The target is an ArnR1-like winged helix-turn-helix domain-containing protein from Sulfolobaceae.

Target sequence: MTQNNPTKIRIYTLVILYVYGEMGFSELYNIIIQKFNITKGGFQHYINQLCNEGLITCRNAFYFVEGYKKKCNITDKGVKELFEIRDLLSLLVNDEGDNQVDKH

Starting minibinder sequence: SLFRQMSGEEQKEFAQELKDQLERMAINQLNAFNYMSRKEIERLEEEGDDPERLEEVKALRKKVERLVKNGKKGKAAMDAIAFAYSMRKN

Structure prediction before any mutation:
């Protein structure tokens, strides 16, 4: 189990939403607790922080079978945060055959 | 940015964790990319209304293929994920 770190949890949330697209809060939480020891209330706090910073949006949606659900999705600003991480990944792990030559 | 709030050592550790996670996801993301990008090329060729996008998607397929052949599955997966994101926004 990965040690809790508020910044890691927030970044990982962005990664999950970027990879899989819009997702319900409960579904997202169930993925997060596979890596982090965090309560639902604690995770709601991080979701609120991400929303306030404009990195995700949350909307209420009604689904006929599932009922009323809170759905979260990453924004273009949140994706920009992940692109910064991607660029740092290339630098930090010294993967020099990367896109540095391509299209810059 | 969120990532820069971390120390240099924390950044290095977390970058490796993310790379490992992306590599574990790579097969599914690359398979989805191959299907989605092929279907997008077919649509663009049939409709014929956006030749710049058509060449962009073709170039991306070549780039992803080269990255995989060179053993850079994590980077290929990131490009595949970025493409899937662009398709969902439309």
């Amino acid at each position: 189990m990965t040690q809790n770190n508020p910044t890691k949890i927030r970044i990982y949330t962005l990664v999950i939403l970027y990879v899989y697209g819009e997702m319900g809060f409960s579904e997202l939480y169930n993925i997060i607790i596979q890596k982090f020891n965090i309560t639902k209330g604690g995770f709601q706090h991080y979701i609120n922080q991400l929303c306030n910073e404009g990195l995700i949006t949350c909307r209420n949606a009604f689904y006929f079978v599932e009922g009323y659900k809170k759905k979260c999705n990453i924004t273009d600003k949140g994706v920009k945060e992940l692109f910064e991480i991607r660029d740092l990944l290339s630098l930090l792990v010294n993967d020099e055959g990367d896109n540095q030559v391509d299209k810059h | 940015s969120l990532f820069r709030q971390m120390s240099g050592e924390e950044q290095k550790e977390f970058a490796q964790e993310l790379k490992d996670q992306l590599e574990r996801m790579a097969i599914n993301q690359l398979n989805a990319f191959n299907y989605m990008s092929r279907k997008e090329i077919e649509r663009l060729e049939e409709e014929g209304d956006d030749p710049e996008r058509l060449e962009e998607v073709k170039a991306l397929r070549k780039k992803v293929e080269r990255l995989v052949k060179n053993g850079k599955k994590g980077k290929a997966a990131m490009d595949a994920i970025a493409f899937a994101y662009s398709m969902r926004k439309n």

All structures and binding effects described here are predicted by computer rather than measured in a lab.

## Round 1: F14L

What happens when leucine replaces F14 in the binder's first helix? The mutation is predicted to boost binding, and this variant becomes the reference, the design to beat.

Phenylalanine rests against target K8 and I11, while leucine touches both plus Y12. Binder L18 and M78 gain contacts with target V15 and L89, respectively, though binder Q21 loses its hydrogen bond to target Y12. The smaller hydrophobic side chain may let the surfaces settle together.

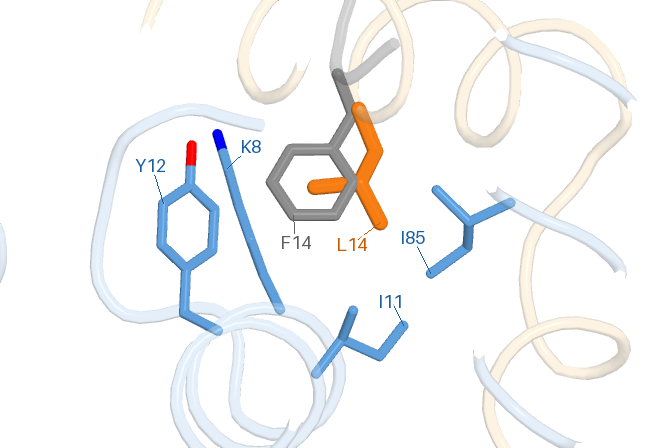
F14L, with the old side chain in gray, the new one in orange, and target K8, I11, Y12 and I85 in blue. Dashes in these pictures mark polar contacts in a single prediction; the discussion ignores those that don't recur across predictions.

## Round 2: M78L

How does leucine compare with M78 in the binder's third helix? M78L boosts predicted binding and joins F14L in the reference.

Methionine lies against target R86 and L89. Leucine keeps L89 and trades R86 for S90, while binder R4 picks up target E84. A branched, less flexible side chain may fit this patch more snugly.

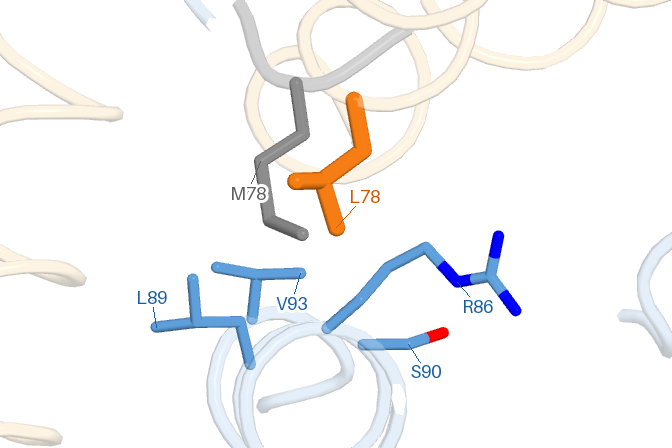
M78L beside target R86, L89, S90 and V93.

## Round 3: M6V

Can valine stand in for M6 in the binder's opening loop? M6V is predicted to diminish binding sharply, so methionine stays.

Methionine leans on target T7, which the shorter valine may struggle to reach. The variant has no reliable modelled placement, so that explanation is tentative.

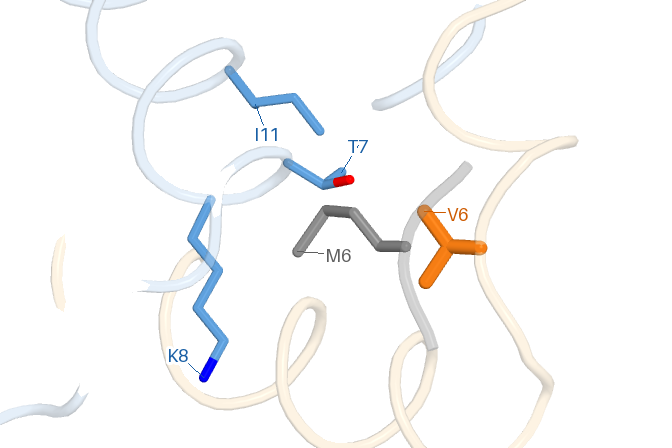
M6V near target T7, K8 and I11.

## Round 4: Q21S

What does shortening Q21 to serine do in the binder's first helix? Predicted binding is greatly diminished, and the reference stands.

Glutamine only grazes target Y12, and serine makes no lasting target contact. So small a difference does not readily explain so large an effect.

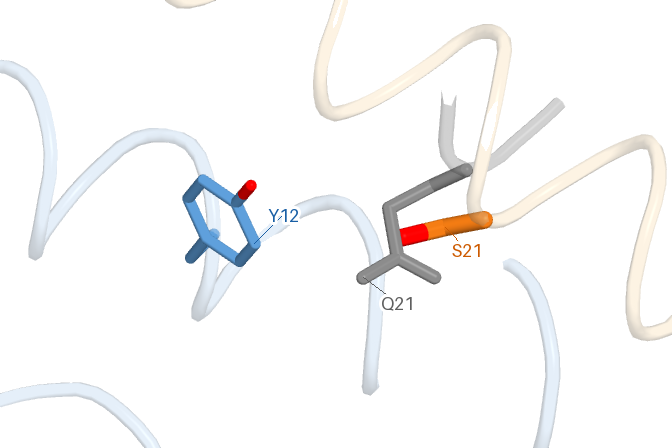
Q21S alongside target Y12.

## Round 5: K63H

Does histidine suit position 63 in the binder's second helix? K63H is expected to diminish binding severely and is set aside.

Neither side chain holds a contact with the target. Binder Q21 gains packing against target Y12, which leaves the decline unexplained.

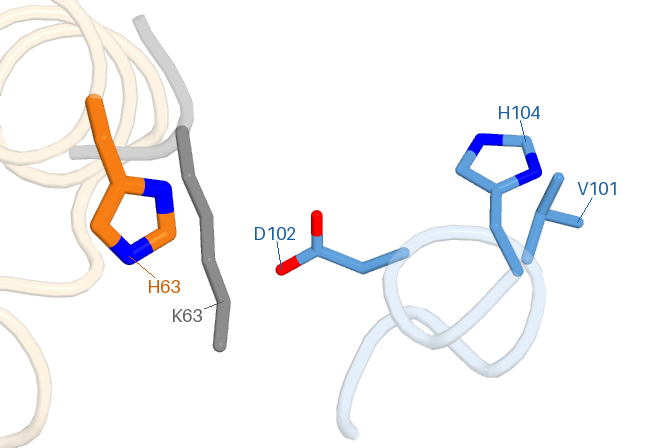
K63H with target V101, D102 and H104.

## Round 6: A15R+Y85F

What comes of pairing A15R in the binder's first helix with Y85F in its third? Together they are predicted to diminish binding steeply, and neither is kept.

In the reference, binder A15 touches target L88, while binder Y85 sits against target Y18 and V79 and hydrogen-bonds to D76. The variant's position on the target is uncertain. Arginine may crowd a greasy patch with a charged group, and phenylalanine lacks the hydroxyl for that hydrogen bond, so either could be responsible.

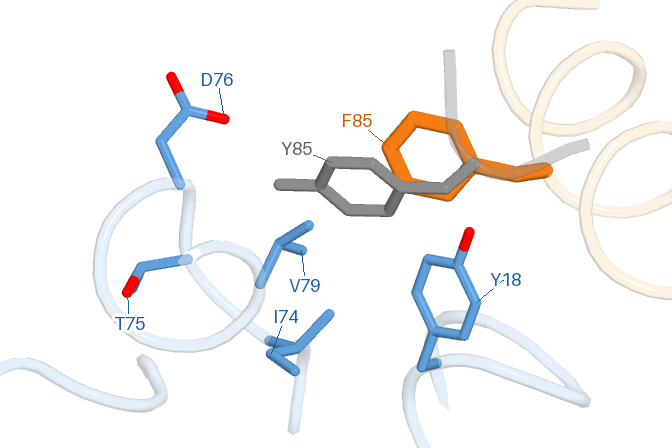
Y85F among target Y18, I74, T75, D76 and V79.

## Round 7: K72H

How does the binder respond to histidine at loop position 72? K72H strongly diminishes predicted binding, so lysine remains.

Lysine brushes target N94 and D98, and histidine brushes only D98. Binder E13 also gains a salt bridge to target K8. These shifts offer no clear reason for the drop.

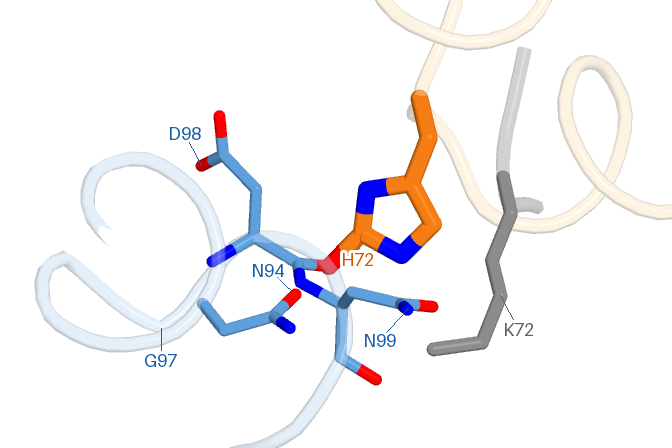
K72H near target N94, G97, D98 and N99.

## Round 8: K63E

What if K63E reverses a charge on the binder's second helix? It is predicted to diminish binding substantially and is not carried forward.

Glutamate, like lysine, has no consistent partner on the target. Both replacements tried here give up a dependable positive charge, which may matter, but no direct contact shows why.

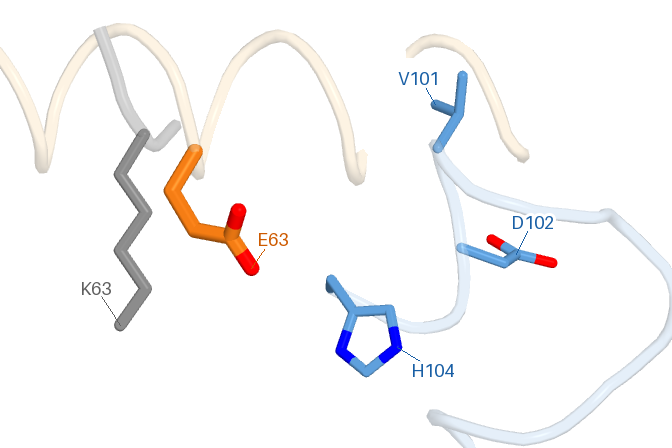
K63E with target V101, D102 and H104.

## Round 9: R4D+Y85F

How does Y85F fare alongside R4D in the binder's opening loop? This pair heavily diminishes predicted binding, leaving the reference unchanged.

Binder R4 packs against target E84 and forms a salt bridge with it. Aspartate could repel that glutamate, while Y85F again removes the hydroxyl that bonds to target D76. No dependable bound arrangement emerges, and the two effects cannot be separated.

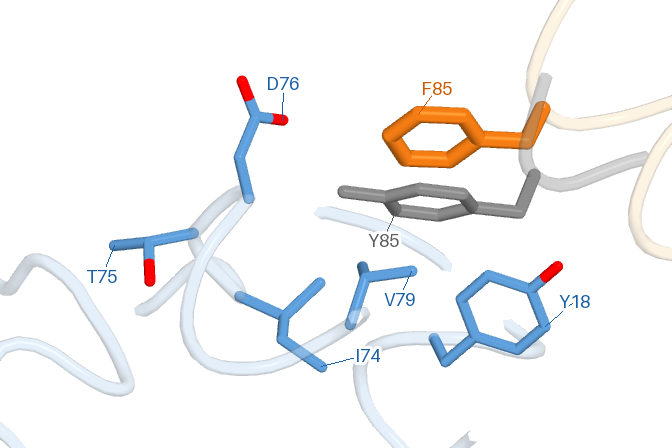
Y85F shown with target Y18, I74, T75, D76 and V79.

## Round 10: L14G

What follows when binder L14 becomes glycine? Binding is predicted to diminish drastically, and leucine keeps its place.

Glycine has no side chain to cover target K8, I11 and Y12, and it tends to loosen helices. The variant cannot be placed with confidence, but leucine's lead over both phenylalanine and glycine suggests that a medium-sized hydrophobic group fits here.

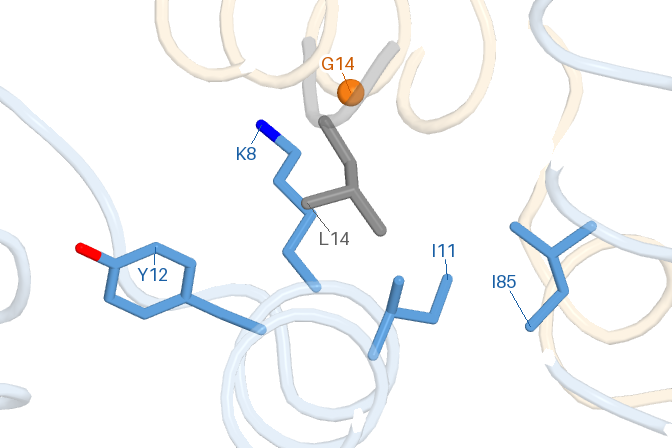
L14G beside target K8, I11, Y12 and I85.

## Round 11: K19V

Is valine a match for K19 in the binder's first helix? K19V is predicted to diminish binding by a wide margin and is dropped.

Lysine lies along target L92 and V93, a reminder that its long carbon stem can provide hydrophobic packing. Valine is shorter and less comfortable in a helix. Either property might matter, though its own contacts remain unresolved.

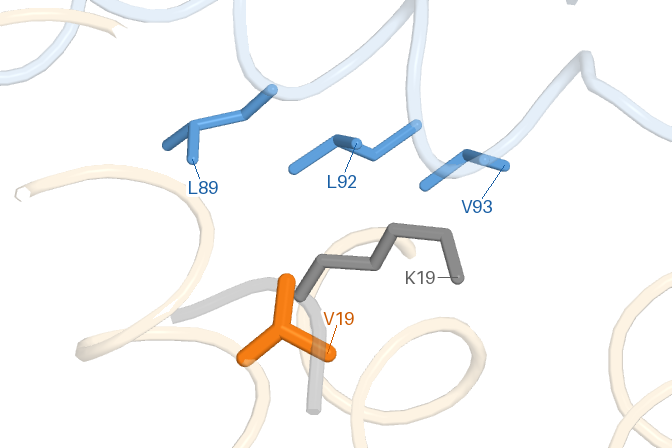
K19V near target L89, L92 and V93.

## Round 12: A15L+L30I

What do A15L and L30I do together in the binder's first helix? They are predicted to boost binding greatly, and both enter the reference.

Where alanine reaches only target L88, binder L15 meets target I85, L88 and L89. Binder position 30 has no persistent target contact before or after. Fuller packing at position 15 is the plausible explanation, but neither mutation is tested alone.

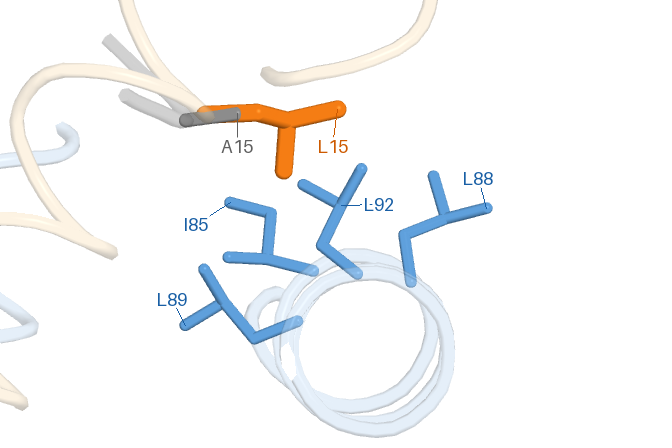
A15L among target I85, L88, L89 and L92.

## Round 13: R4K+E23K

What about lysines at binder loop position 4 and first-helix position 23? R4K+E23K leaves predicted binding about level, so the reference holds.

Binder K23 forms a salt bridge with target E96, replacing a close pairing of like charges. Meanwhile, binder K4 only skims target E84, giving up arginine's salt bridge, and binder K75 loses its hydrogen bond and packing with target N94. The gains and losses may cancel.

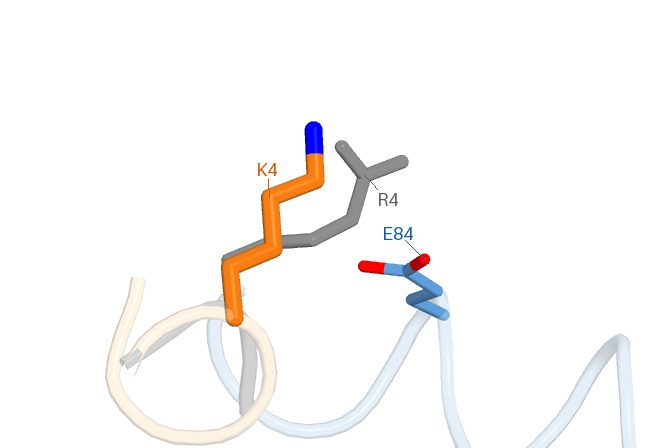
R4K next to target E84.

## Round 14: L2P+L18A

How does the binder handle L2P in its opening loop plus L18A in its first helix? The combination is expected to diminish binding markedly, and both leucines stay.

Binder L2 nestles against target T7, R10 and I11, with a backbone hydrogen bond to E81. Binder L18 contacts target Y12, V15 and L89. Proline cannot donate a backbone hydrogen bond and alanine offers much less packing surface, so either could hurt. The variant's modelled placement is too uncertain to say more.

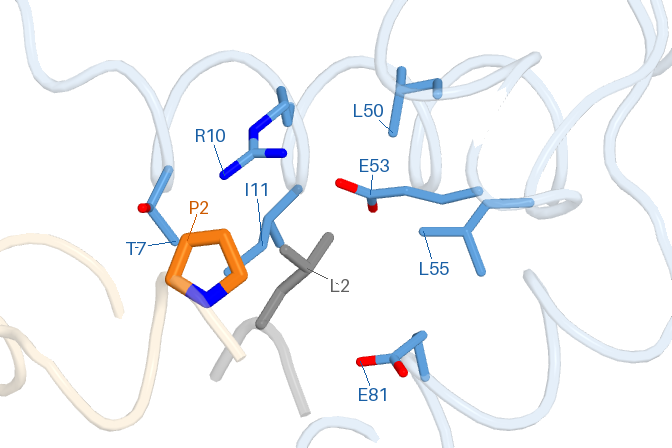
L2P, overlaid on the reference's pose, near target T7, R10, I11, L55 and E81.

## Round 15: F3Y

Does swapping F3 for tyrosine matter in the binder's opening loop? Predicted binding is essentially unchanged, and phenylalanine is retained.

Both rings press against target E84, I85 and L88, suggesting that the hydroxyl adds little. Binder K75 loses its hydrogen bond to target N94 without an evident cost.

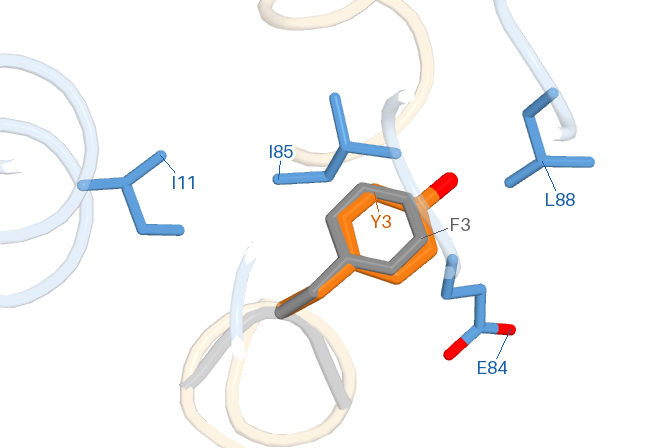
F3Y beside target I11, E84, I85 and L88.

## Round 16: S1R

What does arginine do in place of the binder's first residue, S1? S1R is predicted to leave binding much as it is, and it is not adopted.

Serine makes glancing contact with target E81 and E84, and arginine with E81 alone. Binder Q5 gains a hydrogen bond to target T7 as binder K75 loses one to target N94. The chain's tip may be too mobile to hold a salt bridge.

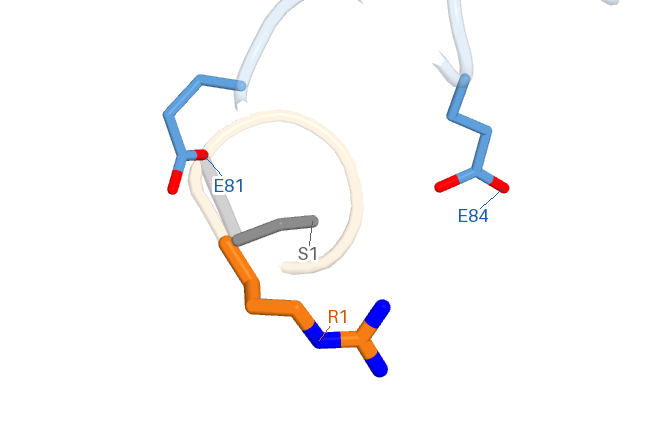
S1R near target E81 and E84.

## What this target wants

The best design overall is the round 12 variant, F14L+A15L+L30I+M78L. These mutations together are predicted to boost binding greatly over the start, and the interface is modelled with confidence.

Final sequence: SLFRQMSGEEQKELLQELKDQLERMAINQINAFNYMSRKEIERLEEEGDDPERLEEVKALRKKVERLVKNGKKGKAALDAIAFAYSMRKN

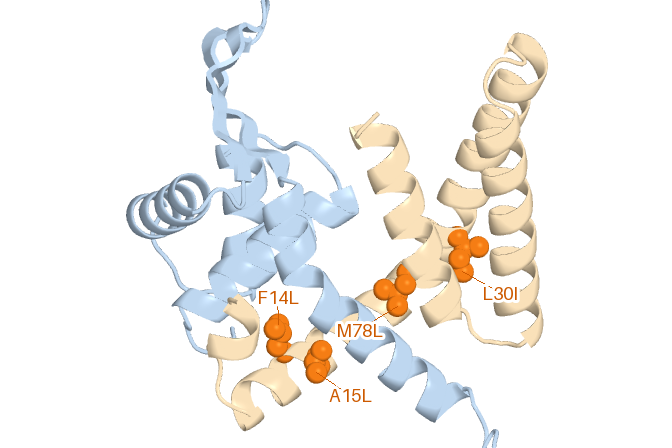
The final complex, with the target in pale blue, the binder in pale orange, and side chains that differ from the start as orange spheres.

The predictions favor a leucine-rich face against the target's helices. Binder L14 covers target K8, I11 and Y12, while binder L15, L18 and L78 gather around target L89. Single mutations support leucine at binder positions 14 and 78, whereas the evidence for 15 and 18 comes from pairs.

Around that core, they favor hydrophobic L2 and M6 in the binder's opening loop, an aromatic ring at position 3 and a long side chain such as lysine at 19. Polar groups complete the modelled interface, with binder R4 pairing with target E84, and binder Y85 and K89 engaging target D76.

The predictions argue against shrinking binder M6, L14, K19 or Q21, and against the replacements tried at K63 and K72, despite their sparse contacts. A15R, R4D, Y85F, L2P and L18A also call for caution, although each appears only as part of a pair.